Designing a minibinder for Arabidopsis defensin-like protein 69

The starting design is an 87-residue minibinder that has no reliably predicted position on its target, defensin-like protein 69 from Arabidopsis thaliana. All structures and binding outcomes here are computed, not measured.

Target sequence: YDLFTGIGIDARTVPPTCYESCNATFQNPECNKMCVGLAYKDGSCIYPPPEVDGLPPKRPYFPRCCCNPIILSPPSP

Starting design: GSLYYQLELNEIEYEDDDGKYTEHWLYLYDKNDNQTFLAIGRKYPNKLLKIWKNKKITGVSKKVIDLAFKIGLKMLKDLGYEYEVIQ

This is the structural model for those sequences.
Amino acid sequence: YDLFTGIGIDARTVPPTCYESCNATFQNPECNKMCVGLAYKDGSCIYPPPEVDGLPPKRPYFPRCCCNPIILSPPSP
Amino acid sequence: GSLYYQLELNEIEYEDDDGKYTEHWLYLYDKNDNQTFLAIGRKYPNKLLKIWKNKKITGVSKKVIDLAFKIGLKMLKDLGYEYEVIQ
């Protein structure tokens, strides 16, 4: 019974599912087609913004293809 | 108008030469499903989860960003993470 918010922010606990990396021949349209073909709502290539100050560099990050679940109805508690 | 958002916290597993680590990506979606990237966390085994905020956010008010970030941190605490926010 969380009476906390005057702003409507729902914290979703159903995260997207992320698959292989995107590349020059596998971008947002290809990712979306794959996700829809797997019965997700949609999908896109996701990576962090380059200007996150202080984040230590890692091996080259490629964007990841992440598929968003379909929201059919709220799950019953 | 009315401001309604959904907040998602995602966990992504990676591996580098130092072993396995996870990243935690905090996203905010508006009513039109526009995505805003709020923060990233990185967790190595036996270390605190380090969190970096995205400081270059546009299209969302600072009030919403601040509230969403606080909720994201609470989600991490509820999952059992100890964290530090990097300035």

Each trial mutates the template, meaning the best design so far. Residues belong to the binder unless marked as the target's.

Q: In trial 1, do E23V and W25M sacrifice predicted binding strength?

A: No, predicted strength is preserved. The second strand gives up an acid and a large aromatic ring, but the binder's placement is uncertain both before and after, so no contacts explain the result. The starting design remains the template.

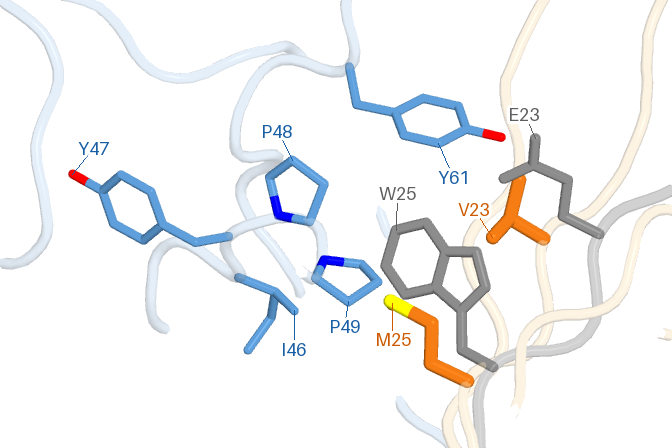
W25M and E23V are shown near target I46, Y47, P48, P49 and Y61, with old side chains gray, new ones orange and target residues blue. Only one of the repeated predictions is pictured each time, with dashes for its possible hydrogen bonds; the text goes by what most predictions agree on, which may be fewer bonds.

Q: In trial 2, would S2Y with E8T be a gain or a loss for binding?

A: A slight predicted gain. The binder now takes a defined position, with two first-strand side chains newly engaged. Y2 lies against target G6, I7 and G8 and hydrogen-bonds to the backbone of the last, while T8 meets target R12. Either mutation could be responsible, and both enter the template.

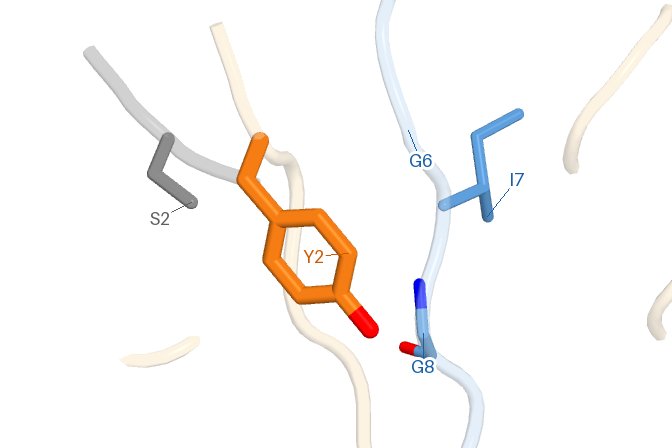
S2Y is shown with target G6, I7 and G8.

Q: In trial 3, is the variant with I12P and R42W expected to keep, gain or lose binding?

A: Likely to keep it. On the first strand, I12 rests against target C18 and R64, which proline only grazes. On the third, W42 keeps contact with target L55 and K58, trades a hydrogen bond to the backbone of target P56 for packing, and removes a positive charge near target R59. These effects may cancel. The template stands.

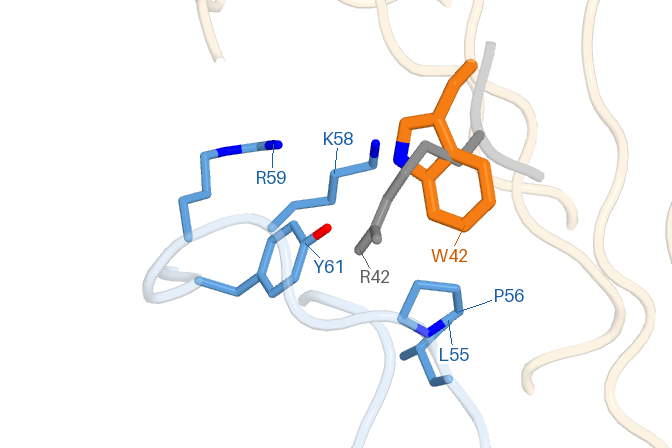
R42W is shown with target L55, P56, K58 and R59.

Q: In trial 4, is Y2H with Q6M an upgrade or a downgrade for binding?

A: A predicted downgrade. In the template, Y2 covers target G6 through G8, while Q6 only brushes target D10 and R12. With both first-strand residues replaced, the binder cannot be placed reliably, leaving the cause unclear. Neither mutation is kept.

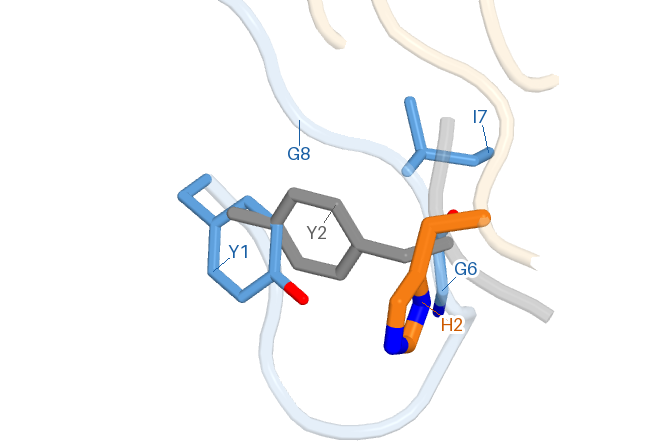
Y2H is shown with target Y1, G6, I7 and G8.

Q: In trial 5, what's the verdict on I12P alone?

A: Unfavourable, with weaker predicted binding. The isoleucine that contacts target C18 and R64 is gone, and the pose becomes uncertain. Proline lacks a backbone NH and may also distort the strand. In hindsight, R42W probably compensates for it in trial 3. The template keeps I12.

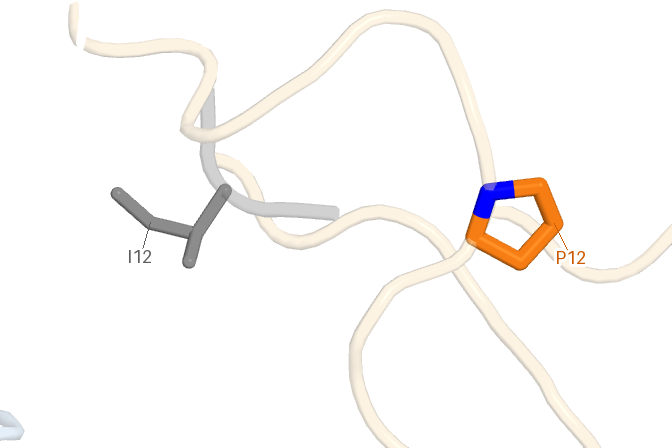
I12P is shown with the old binder laid onto the new pose.

Q: In trial 6, is complex formation favoured or disfavoured by L3K with R42Y?

A: Neither; predicted formation is about the same, although the pose is now doubtful. In the template, L3 pairs its backbone with target G6 and G8, and R42 reaches target L55, P56 and K58. Whether their replacements do likewise is unknown, and neither is adopted.

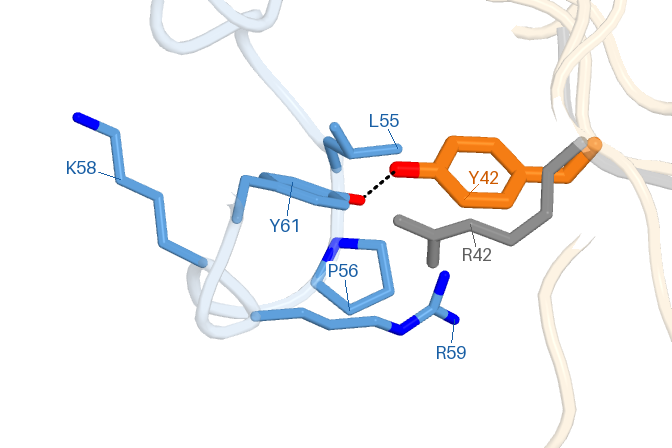
R42Y is shown with target L55, P56, K58, R59 and Y61.

Q: In trial 7, does Y2N sacrifice predicted binding strength?

A: No, predicted strength holds. Asparagine touches target G6 but gives up tyrosine's contacts with target I7 and G8. Other contacts shift, with N10 reaching target P16 and T8 leaving target R12. The ring at position 2 appears dispensable here, though the template retains it.

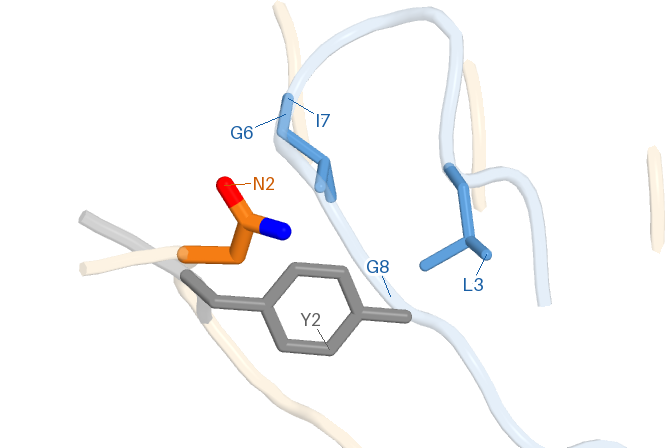
Y2N is shown with target L3, G6, I7 and G8.

Q: In trial 8, would R42N with K63T be a gain or a loss for binding?

A: A predicted loss. In the template, R42 lies along target L55 and K58, and K63, on the helix, leans on target I7. The variant has no dependable pose. Shorter polar side chains may fail to reach these surfaces, but the two effects cannot be separated. Both mutations are dropped.

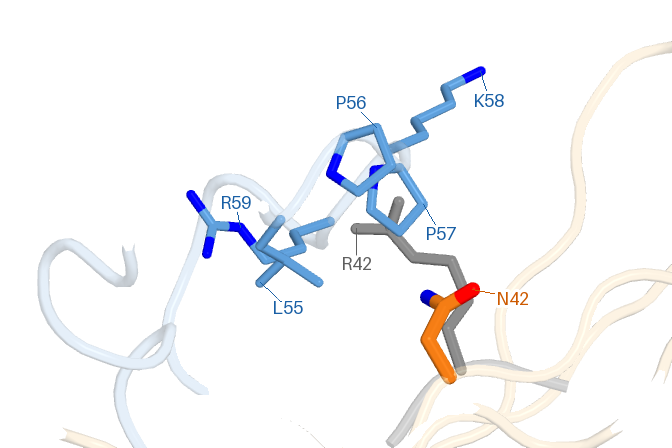
R42N is shown with target L55 through R59.

Q: In trial 9, is R42Y alone expected to keep, gain or lose binding?

A: Likely to keep it. Tyrosine sits against target L55 and P56, giving up arginine's hydrogen bond and its contact with target K58, but also removing the like charge beside target R59. Position 42 seems to tolerate a large aromatic substitute. The template is unchanged.

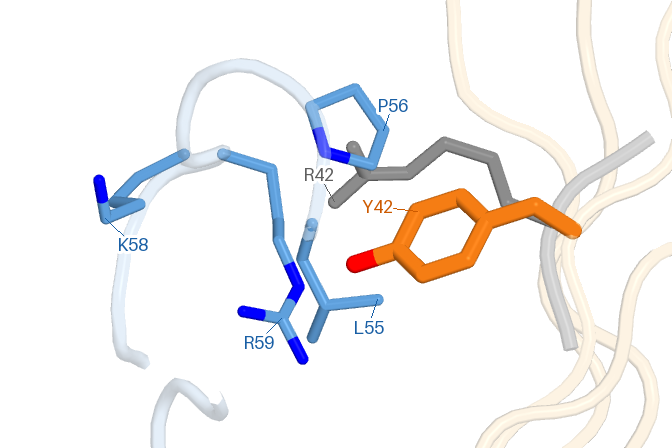
R42Y is shown with target L55, P56, K58 and R59.

Q: In trial 10, is N10Y with E11P an upgrade or a downgrade for binding?

A: A large predicted upgrade. On the first strand, N10 contacts only target C18, whereas Y10 spans target P16, C18, I46 and C66. E11 merely skims target P16 and C18, whereas P11 settles against target P15. Two rings plausibly cover this nonpolar patch better than an amide and an acid, though neither is tested alone. Both join the template.

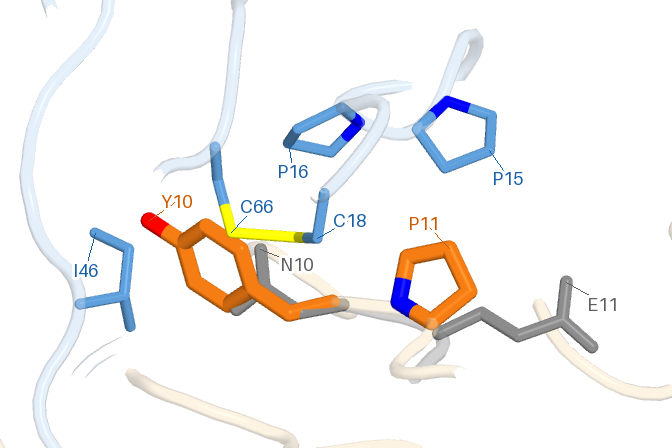
N10Y and E11P are shown with target P15, P16, C18, I46 and C66.

Q: In trial 11, what's the verdict on Q6E with E23W?

A: Unfavourable; modelled binding weakens. E6 forms a salt bridge with target R12 in place of glutamine's hydrogen bond and packing. W23 meets target L55 and P57 but loses glutamate's hydrogen bond to target Y61. I40 also leaves target L55, and R42 loses its bond to target P56, so tryptophan may be crowding that loop. Neither mutation is carried forward.

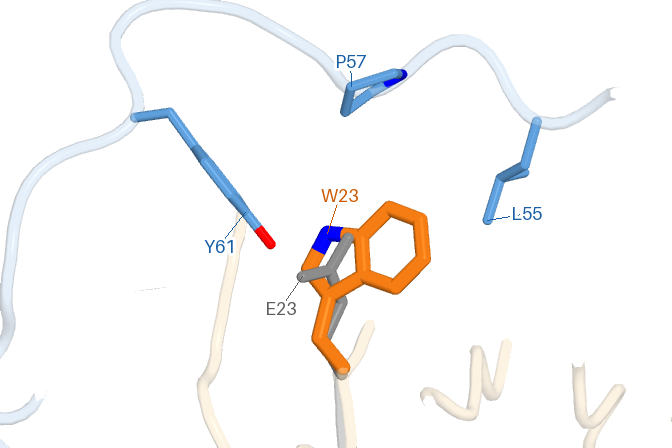
E23W is shown with target L55, P57 and Y61.

Q: In trial 12, is complex formation favoured or disfavoured by G1S?

A: Slightly favoured in the prediction. At the binder's N-terminus, serine keeps the backbone hydrogen bond with target G6 and adds a hydrogen bond to target T5. The new hydroxyl may account for the small benefit, even as Y4 loses contact with target G8. S1 enters the template.

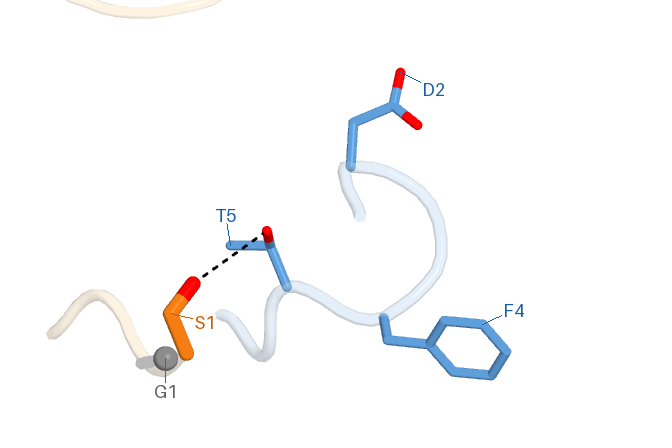
G1S is shown with target D2, F4 and T5.

Q: In trial 13, do Y2I and W25F sacrifice predicted binding strength?

A: Yes, predicted strength falls sharply. W25 spreads across target I46, Y47, P48 and P49, while the smaller F25 reaches only the two prolines. I2 keeps target I7 but loses the flanking glycines, and Q6 loses its bond to target R12. Since Y2N is tolerated in an earlier template, W25F is the likelier culprit, though it is not isolated. The template stays as it is.

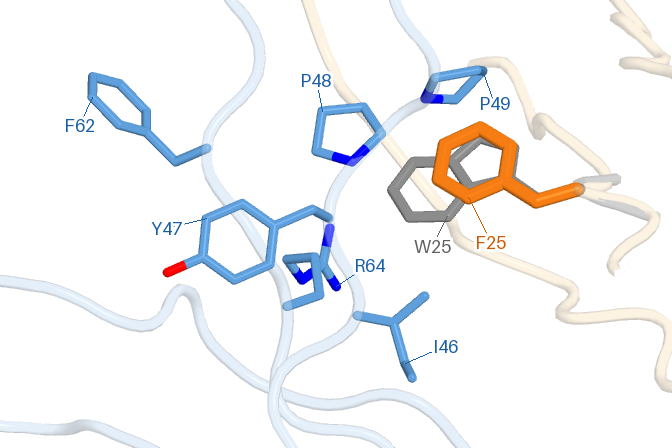
W25F is shown with target I46, Y47, P48 and P49.

Q: In trial 14, would L9V with I12N be a gain or a loss for binding?

A: A predicted loss. Position 9 scarcely reaches target P15 and P16 with either side chain. N12 keeps target C18 but loses target R64. Together with trial 5, this suggests that isoleucine's nonpolar bulk is useful there, although L9V may contribute. Both mutations are set aside.

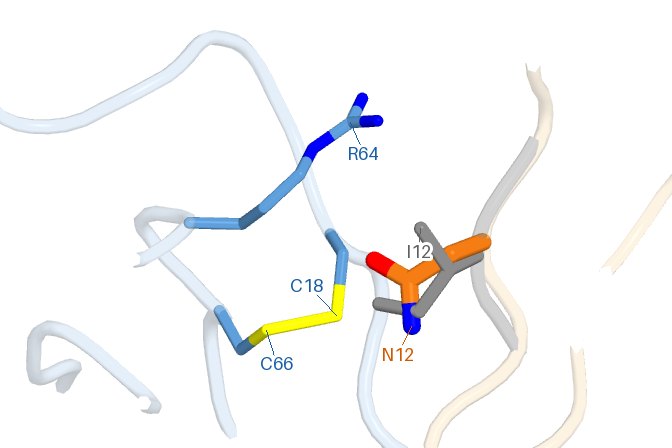
I12N is shown with target C18, R64 and C66.

Q: In trial 15, is the variant with Y5W and Y27V expected to keep, gain or lose binding?

A: Likely to keep it. W5 preserves tyrosine's backbone pairing with target G8 and D10 and its contact with target I9. On the second strand, Y27 rests on target I46 and P49 and bonds to the backbone of target Y47, while V27 only grazes target I46. New contacts elsewhere, including a hydrogen bond from the E15 backbone to target R59, may offset this. The template stands.

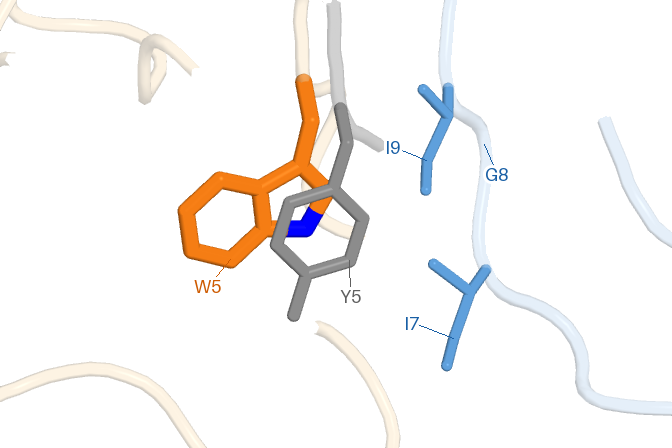
Y5W is shown with target I7, G8 and I9.

Q: In trial 16, is S1G with W52Y an upgrade or a downgrade for binding?

A: Neither; the prediction is a sideways move. G1 loses the bond to target T5. On the fourth strand, Y52 still covers target V52, G54 and L55, but lacks tryptophan's contact with target P56 and its bond to the backbone of target G54. These interactions seem to add little, consistent with the small effect of G1S. The template keeps S1 and W52.

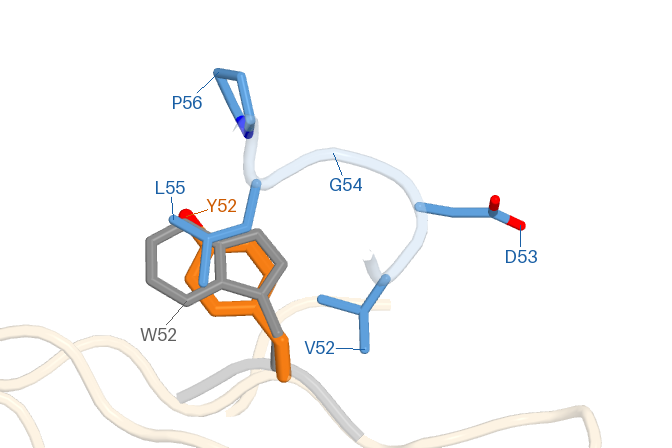
W52Y is shown with target V52 through P56.

Q: In trial 17, what's the verdict on S1N with E23L?

A: Unfavourable, with weaker computed binding. N1 exchanges serine's hydrogen bond to target T5 for packing against target L3 and T5 and a backbone bond with target F4. L23 touches target Y61, whereas E23 has no consistent partner in this template. However, F37, I40 and R42 lose target V52, P49 and L55, respectively, which may outweigh the additions. Neither mutation is kept.

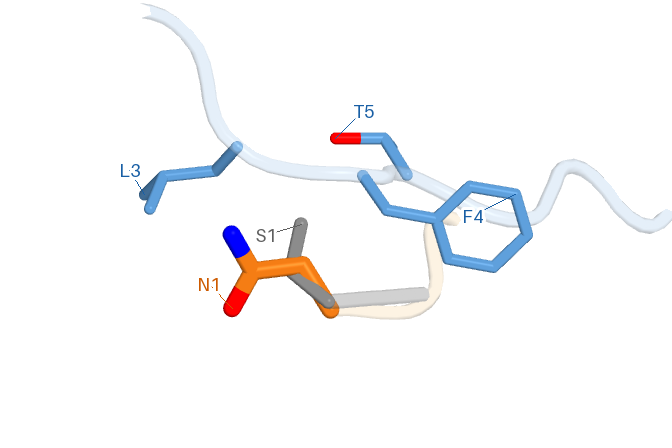
S1N is shown with target L3, F4 and T5.

The best design overall comes from trial 12 and carries G1S, S2Y, E8T, N10Y and E11P. Its predicted binding is far better than that of the starting design, and its interface is modelled with confidence.

Final design: SYLYYQLTLYPIEYEDDDGKYTEHWLYLYDKNDNQTFLAIGRKYPNKLLKIWKNKKITGVSKKVIDLAFKIGLKMLKDLGYEYEVIQ

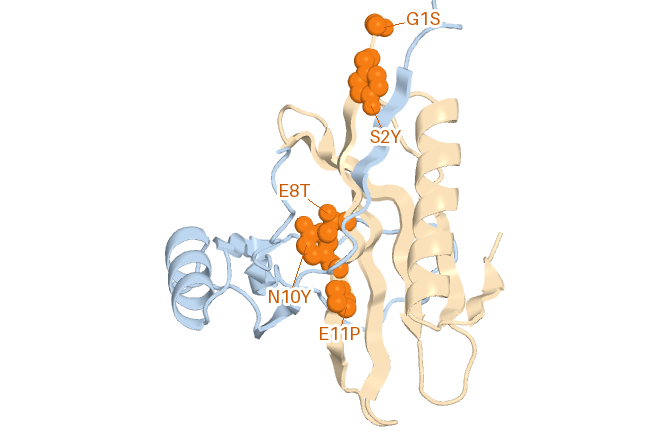
The final complex is shown with the target pale blue, the binder pale orange and side chains that differ from the start as orange spheres.

The predictions favour a binder whose first strand pairs with the target backbone, using L3, Y5 and L7 along target G6 to R12. The largest gain comes from tyrosine at 10 and proline at 11 together, covering the nonpolar patch of target P15, P16, C18, I46 and C66. Beside them, hydrophobic I12 is preferred against target C18 and R64, and a small hydrogen-bonding serine at position 1 helps slightly.

The target's proline-rich stretch from I46 to P56 is met by the aromatic side chains W25, Y27, F37 and W52, while the binder's helix covers target I7, I9 and A11. The broad ring of W25 appears especially worth keeping. There is more freedom at positions 2, 5, 27 and 52, and position 42 accepts arginine or a large aromatic.

The predictions argue against proline at 12. With less certainty, because the mutations come in pairs, they also disfavour asparagine at 12, a smaller ring at 25, shortening 42 and 63 together, and bulky hydrophobic residues at 23. An added salt bridge or nonpolar contact is no assurance of better predicted binding when existing contacts with the target's long loop are lost along the way.